Editing a nanobody against a HicB family antitoxin

The binder covers a surface where beta strands lie beside a helix on its target, a type II toxin-antitoxin system HicB family antitoxin from an Actinomycetes bacterium. The binder is a nanobody of 113 residues, with three binding loops, CDR1 to CDR3, set on a framework. All structures and outcomes here are computed rather than measured, so real binding may differ.

The target sequence is: MKEVFTAQALRDGKWWVVSIEGTGKTQGKTLREAKEMAVDMISLFHELDATDFEVELIPVLPIKLDKEVKAARAAIVDLELRQIRVAKKSRKAAQDLVQAAGLTGKDAAEVLGISAQRVSQLLRADG

The starting binder is: DVQLVESGGGLVQPGGSLRLSCAASESISFGYNVAWYRQGPGEQRELVAVIFSFEEAKYADSVKGRFTISRDNAKNMVYLLMSNLRPEDTAVYYCNRGRRKPWGQGTQVTVSS

In silico complex, binder last:
Amino acid sequence: MKEVFTAQALRDGKWWVVSIEGTGKTQGKTLREAKEMAVDMISLFHELDATDFEVELIPVLPIKLDKEVKAARAAIVDLELRQIRVAKKSRKAAQDLVQAAGLTGKDAAEVLGISAQRVSQLLRADG
Amino acid sequence: DVQLVESGGGLVQPGGSLRLSCAASESISFGYNVAWYRQGPGEQRELVAVIFSFEEAKYADSVKGRFTISRDNAKNMVYLLMSNLRPEDTAVYYCNRGRRKPWGQGTQVTVSS
């Protein structure tokens, strides 16, 4: 089981200041750099290889902005789930049009309102 | 990017002292860790000392009690004070914000009679 360190990043001027529970503080100019610095600090402080732990970097935002970000992230996830459902429906319809009704891939694409390339992709997958 | 430059190496007799300097190209806040490593001839680079936020420090067992790492934030400097030097301390010494490439040129320390 890999140990997970929680680190909170607060914006301070041009820096993200990162507080790592049980370890200390570091900083970076971007969240990517701040996470890299946190990994380095944890590795050195606790004498661990970077592959032996994970870092959960949590940007701390004002409450109003935090709510907006969480809502946007939820919408992104919902879109991804809907895309999966659409792909399943499209695959079933393409299969029925071509394999059961005997349409060409081009005619199936016209009926579905998608590209012929997309129909080919839907029919090609074993899954 | 923060760049680190090592200096202060030289030739010293066994039992002597030497202070290495690590200069940063821009302000290193209290949150940055800075580590000293060394690499002897034909050896792997090894950690010698590290200074963390709030100036807490850790040392390799081979140098505990002889080496002291410190920080001067006003000068953007980290120092390694080496005391009671031994021939086995002979190496090229490097400072780094972690284990990040590229490594600096380093500074040679030679402990010899």

Numbering runs sequentially along each chain and follows no antibody scheme. At the start, the binder's Phe52 rests on the target's Met41, Leu44 and Phe45, while its Ser53 and Phe54 meet the target's Lys25. Its Arg97 and Arg100 form salt bridges with acidic residues of the target helix. Each round edits the best design so far, called the parent.

If we swap in Y32W, does the binder hold the target any differently? Not really: predicted binding is about the same, and the parent stays. In CDR1, Tyr32 only grazes the target's Gln27, Glu33 and Met37, and tryptophan only grazes the latter two. Contacts appear elsewhere, including binder Phe30 against target Trp15, but bring no clear benefit.

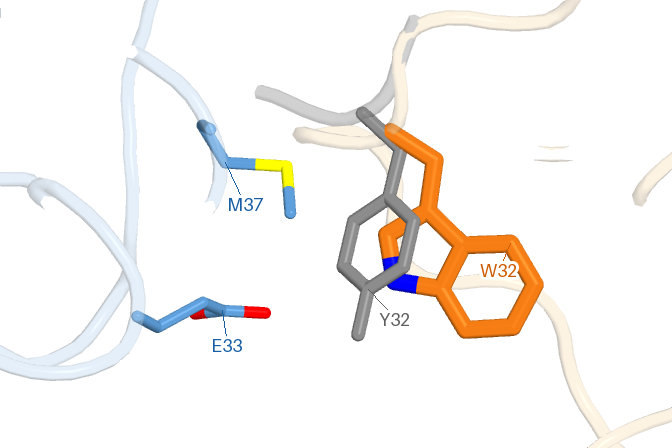
Y32W is shown near target Glu33 and Met37, with the old binder laid onto the new pose, the old side chain gray, the new one orange and target residues blue. Dashes in these pictures mark polar contacts in a single prediction; the discussion ignores those that don't recur across predictions.

Does S53L compromise binding relative to the parent? No, it roughly matches the parent in the prediction, and is not kept. Ser53, in CDR2, lies against target Lys25 and hydrogen bonds to its backbone. Leucine leans on target Gln27 instead, while binder Glu55 takes over the bond to that backbone, which may even out the exchange.

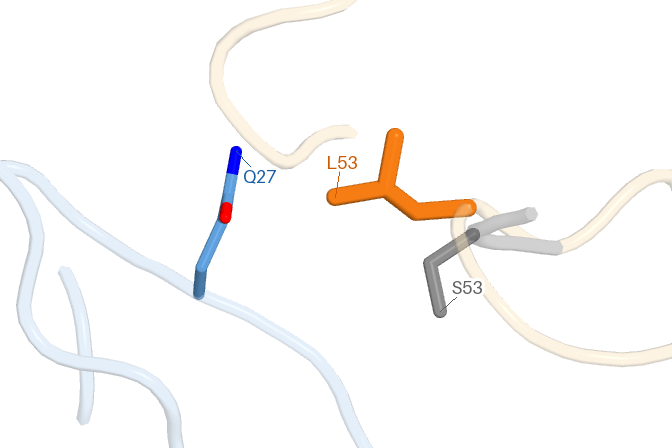
S53L is shown beside target Gln27, with the old binder laid onto the new pose.

Is it true that S29M with G31N binds more poorly than the parent? No, it is predicted to bind more strongly, and both CDR1 edits are carried forward. Ser29 brushes target Gln27, whereas Met29 finds no lasting partner. Gly31 only skims the target strand, but Asn31 packs against target Trp15 and hydrogen bonds to both the backbone and side chain of target Gln27. These contacts suggest a role for the asparagine, although this round cannot separate the edits.

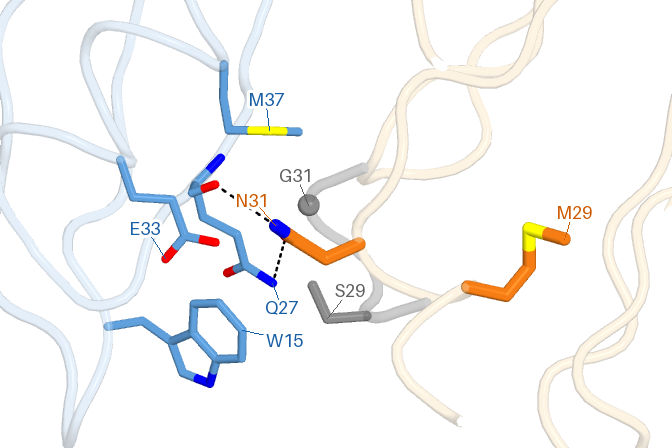
G31N and S29M are shown with target Trp15, Gln27, Glu33 and Met37, the old binder overlaid on the new pose.

Does K58R leave binding unchanged? No, predicted binding goes down, so lysine stays. At the end of CDR2, Lys58 lies against target Phe45, hydrogen bonds to its backbone and forms a salt bridge with target Glu47. Arginine keeps only the packing. The charge is the same, so its broader tip may simply fit less well.

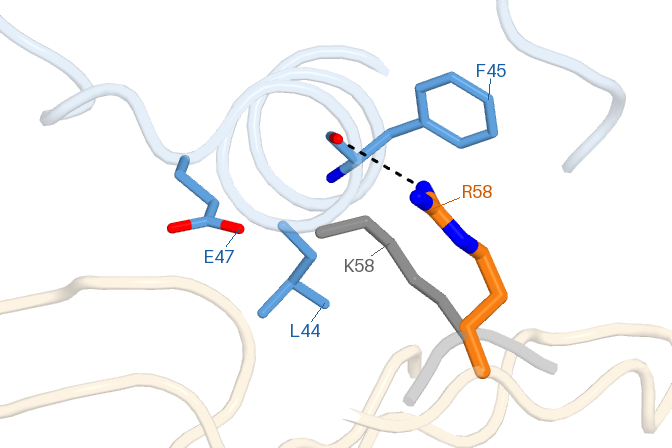
K58R is shown with target Leu44, Phe45 and Glu47.

Following S53N, how does the binder compare with the parent? It is predicted to bind far worse, and the edit is dropped. In this parent, Ser53 touches and hydrogen bonds to target Thr26. The variant has no reliable pose, so its contacts cannot be read; perhaps a larger polar group is hard to satisfy here.

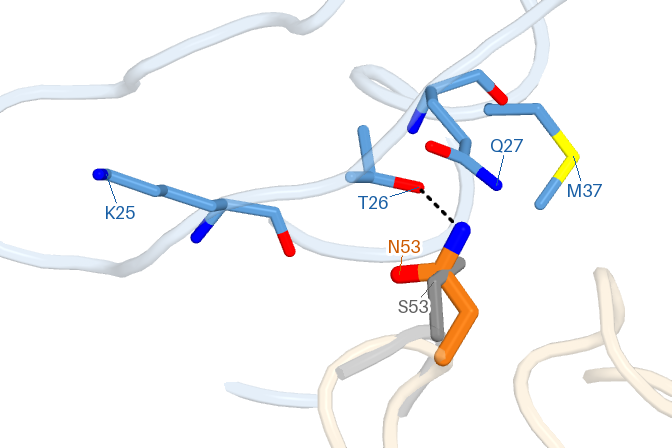
S53N is shown with target Lys25, Thr26, Gln27 and Met37.

Does F30L hurt or help binding? It hurts in the prediction, and Phe30 remains. This CDR1 ring rests against target Trp15, while leucine makes no consistent contact with the target. Losing the aromatic pairing, with nothing gained in return, may account for the decline.

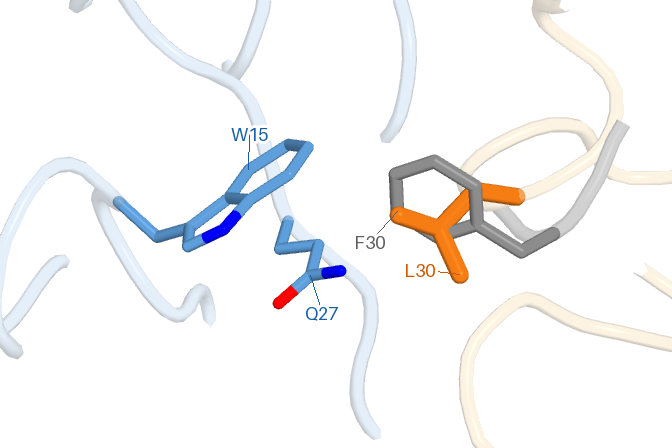
F30L is shown with target Trp15 and Gln27.

If we swap in F54S, does the binder's hold change? Yes, it is expected to lose much of its hold, and the parent stands. Phe54, in CDR2, spreads across the target's strand residues Val17, Lys25, Thr26 and Gln27. With serine, the binder cannot be placed with confidence. A small polar side chain probably cannot replace so broad a covering.

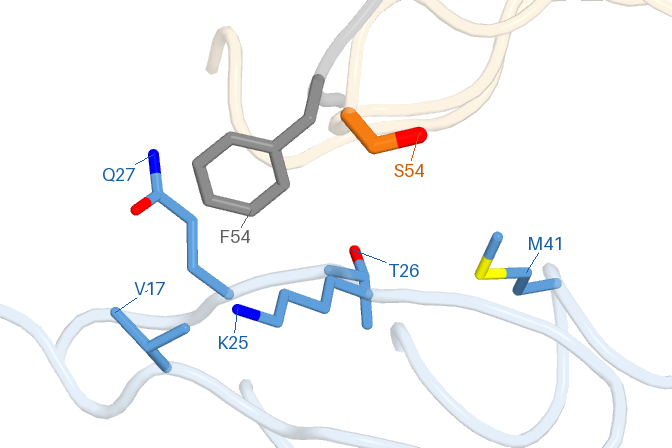
F54S is shown with target Val17, Lys25, Thr26, Gln27 and Met41, the variant laid onto the earlier pose.

Does F52V compromise binding? Yes, predicted binding suffers badly, and the edit is discarded. Phe52 of CDR2 sits on the hydrophobic patch formed by target Met41, Leu44 and Phe45, and the valine variant yields no trustworthy pose. Valine is hydrophobic too, but its short, branched shape may fail to reach the patch or may disturb the loop.

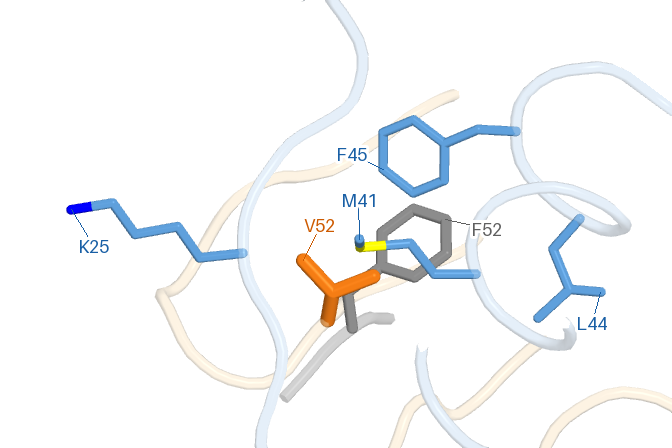
F52V is shown with target Lys25, Met41, Leu44 and Phe45.

Is it true that N31T binds more poorly than the parent? Yes, the prediction is weaker, so Asn31 stays. Threonine still touches target Trp15 but makes neither of asparagine's hydrogen bonds to target Gln27, and binder Leu47 also parts from target Glu47. The longer amide seems better placed for those bonds than a hydroxyl.

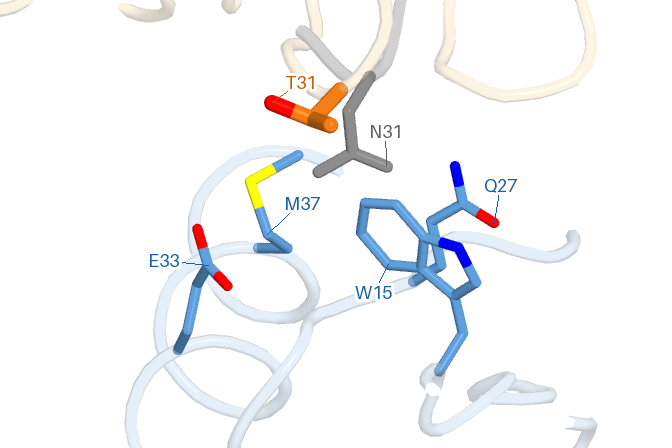
N31T is shown with target Trp15, Gln27, Glu33 and Met37.

Do N31F and R100T together leave binding unchanged? No, computed binding falls, and neither is kept. Phe31 lies against target Gln27 but loses asparagine's hydrogen bonds and its contact with target Trp15. In CDR3, Thr100 gives up arginine's salt bridge to target Asp40 and only grazes that residue and nearby Glu36. Either edit, or both, could be responsible.

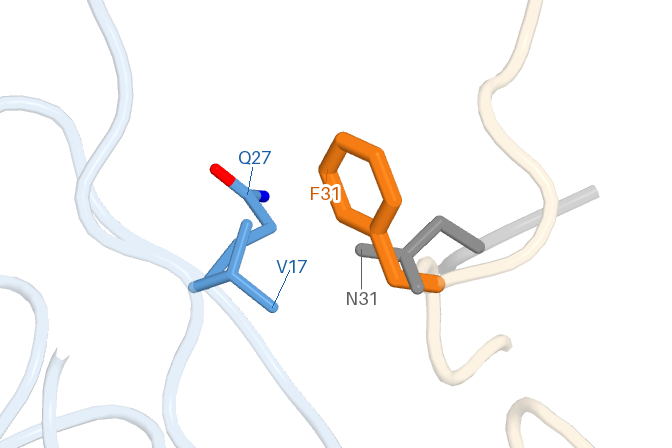
N31F is shown with target Val17 and Gln27, the old binder overlaid on the new pose.

Following F52N, how does the binder compare with the parent? It is predicted to bind comparably, and Phe52 is retained. Asparagine loses the ring's contact with target Leu44, but still meets target Met41 and Phe45 and adds a hydrogen bond to the backbone of target Lys25. Elsewhere, some packing is gained while binder Asn31 and Ser53 lose hydrogen bonds. Set beside valine, this suggests that shape and compensating contacts matter more here than hydrophobicity alone.

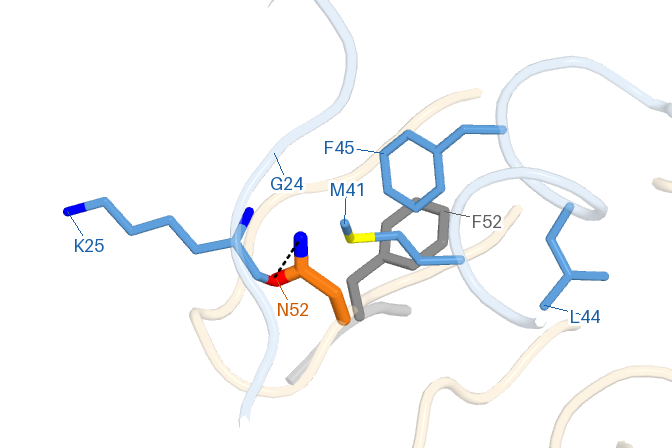
F52N is shown with target Gly24, Lys25, Met41, Leu44 and Phe45.

Does K58Y hurt or help? It hurts predicted binding greatly, and the parent is unchanged. Lys58 engages target Phe45 and Glu47, whereas the tyrosine variant has no dependable pose to inspect. Since arginine also falls short, the site appears to prefer lysine's slender chain and compact charged tip.

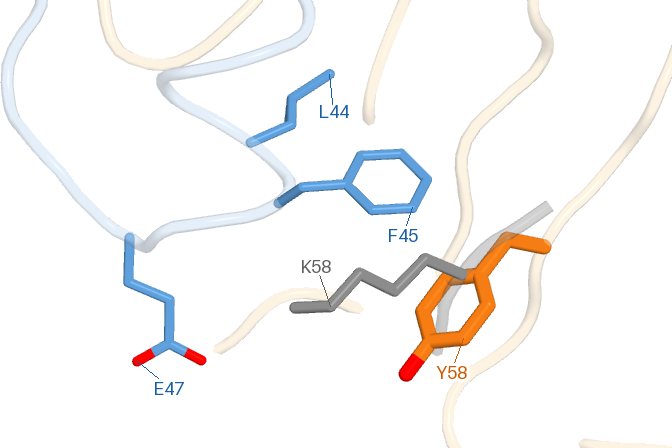
K58Y is shown with target Leu44, Phe45 and Glu47.

If we swap in S53V, does the binder hold on any differently? Yes, it holds on better in the prediction and becomes the parent. Serine's hydrogen bond and packing with target Thr26 give way to valine packing against target Gln27. A compact nonpolar group apparently fits this strand well enough to outweigh the lost bond.

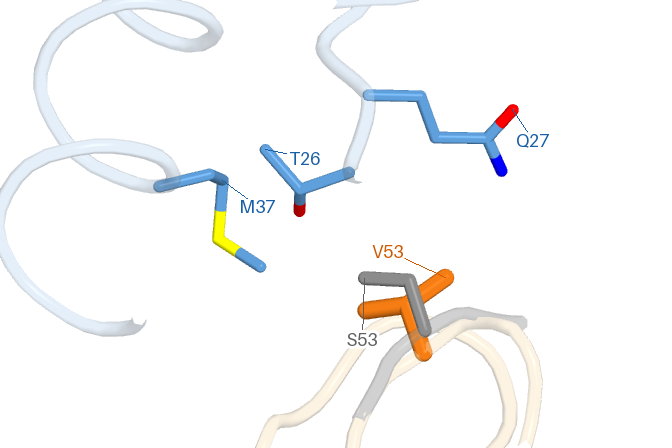
S53V is shown with target Thr26, Gln27 and Met37.

Does F30V compromise binding relative to the parent? No, modelled binding is about level, and Phe30 stays. Valine loses the ring's contact with target Trp15 and finds no steady substitute. Binder Asn31 gains a hydrogen bond to the backbone of target Gln27, while binder Lys58 loses its bond to that of target Phe45. The contacts do not clearly explain why valine is tolerated when leucine, in an earlier parent, is not.

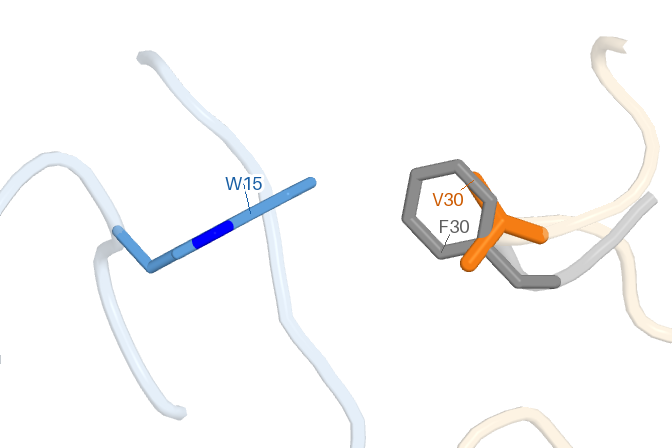
F30V is shown beside target Trp15.

Is it true that V53L binds more poorly than the parent? Yes, it is expected to, so valine remains. Leucine trades valine's contact with target Gln27 for target Thr26 and Met37, and binder Phe30 comes away from target Trp15. The longer side chain may nudge the neighboring loop, which would fit with leucine merely matching serine earlier.

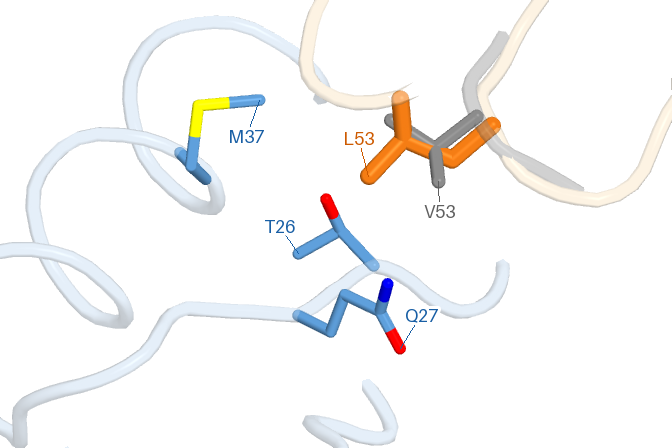
V53L is shown with target Thr26, Gln27 and Met37.

Does V50W leave binding unchanged? No, predicted binding declines, and the edit is set aside. Val50, in CDR2, touches target Leu44; tryptophan does too, and also hydrogen bonds to its backbone. More packing appears elsewhere, but binder Lys58 loses its hydrogen bond to target Phe45 and its salt bridge to target Glu47. The bulky ring may disrupt more than it adds.

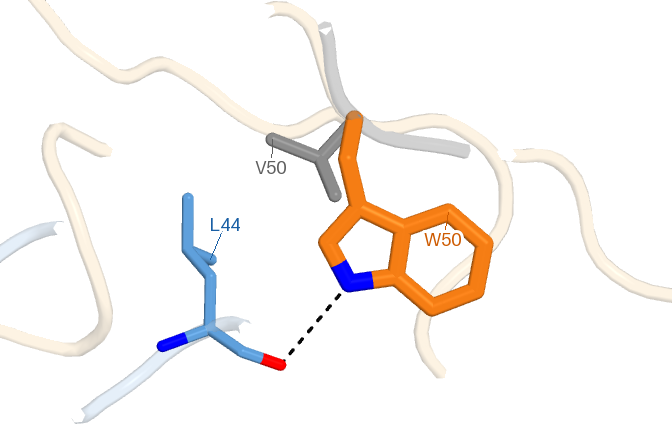
V50W is shown beside target Leu44.

Following K101Y, how does the binder compare with the parent? It is predicted to bind better, and the edit is carried forward. Lys101, in CDR3, has no stable contact with the target, whereas tyrosine lies against target Asp40 and hydrogen bonds to it. A rigid ring bearing a hydroxyl plausibly suits this acidic helix residue. The gain comes even though binder Lys58 loses its salt bridge to target Glu47.

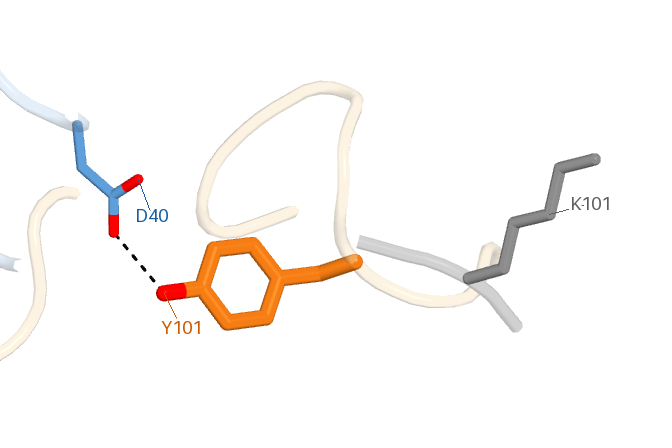
K101Y is shown beside target Asp40.

Do N33T and R97H together hurt or help? They hurt computed binding, and neither is adopted. In CDR1, Asn33 packs against target Leu44, while threonine only brushes it and target Thr26. In CDR3, Arg97 by now merely skims target Met37 and Leu44, and histidine settles against that methionine. The pose shifts: binder Tyr32 replaces Phe30 on target Trp15, and binder Asn31 bonds to target Gln27 through its own backbone instead of its side chain. The loss cannot be assigned to either edit alone.

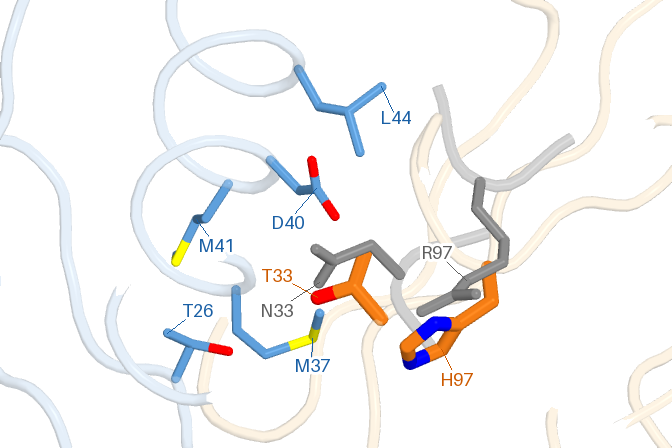
N33T and R97H are shown with target Thr26, Met37, Asp40, Met41 and Leu44.

The best design overall carries S29M, G31N, S53V and K101Y. It is predicted to bind far better than the starting binder, and its interface is modelled with confidence.

Its sequence is: DVQLVESGGGLVQPGGSLRLSCAASESIMFNYNVAWYRQGPGEQRELVAVIFVFEEAKYADSVKGRFTISRDNAKNMVYLLMSNLRPEDTAVYYCNRGRRYPWGQGTQVTVSS

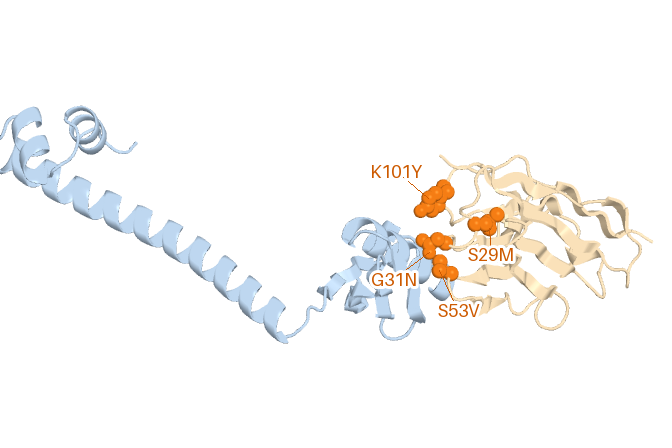
The whole final complex is shown with the target pale blue, the binder pale orange and the side chains that differ from the start as orange spheres.

Along the target's strands, the predictions favor an asparagine at binder position 31 to meet target Trp15 and Gln27, a compact valine at 53, and a broad aromatic ring at 54. Binder Phe30 adds packing on target Trp15, although valine is tolerated in its place.

On the target's hydrophobic patch of Met41, Leu44 and Phe45, they favor a small nonpolar side chain at binder position 50, phenylalanine or asparagine at 52, and lysine at 58. At target Asp40, the favored design pairs a salt bridge from binder Arg100, never edited alone, with a hydrogen-bonding tyrosine at 101.

The predictions argue against giving the binder threonine at 31, leucine at 30, tryptophan at 50, valine at 52, asparagine or leucine in place of valine at 53, serine at 54, and arginine or tyrosine at 58. On this surface, keeping a side chain's charge or hydrophobicity appears not to be enough unless its shape also fits.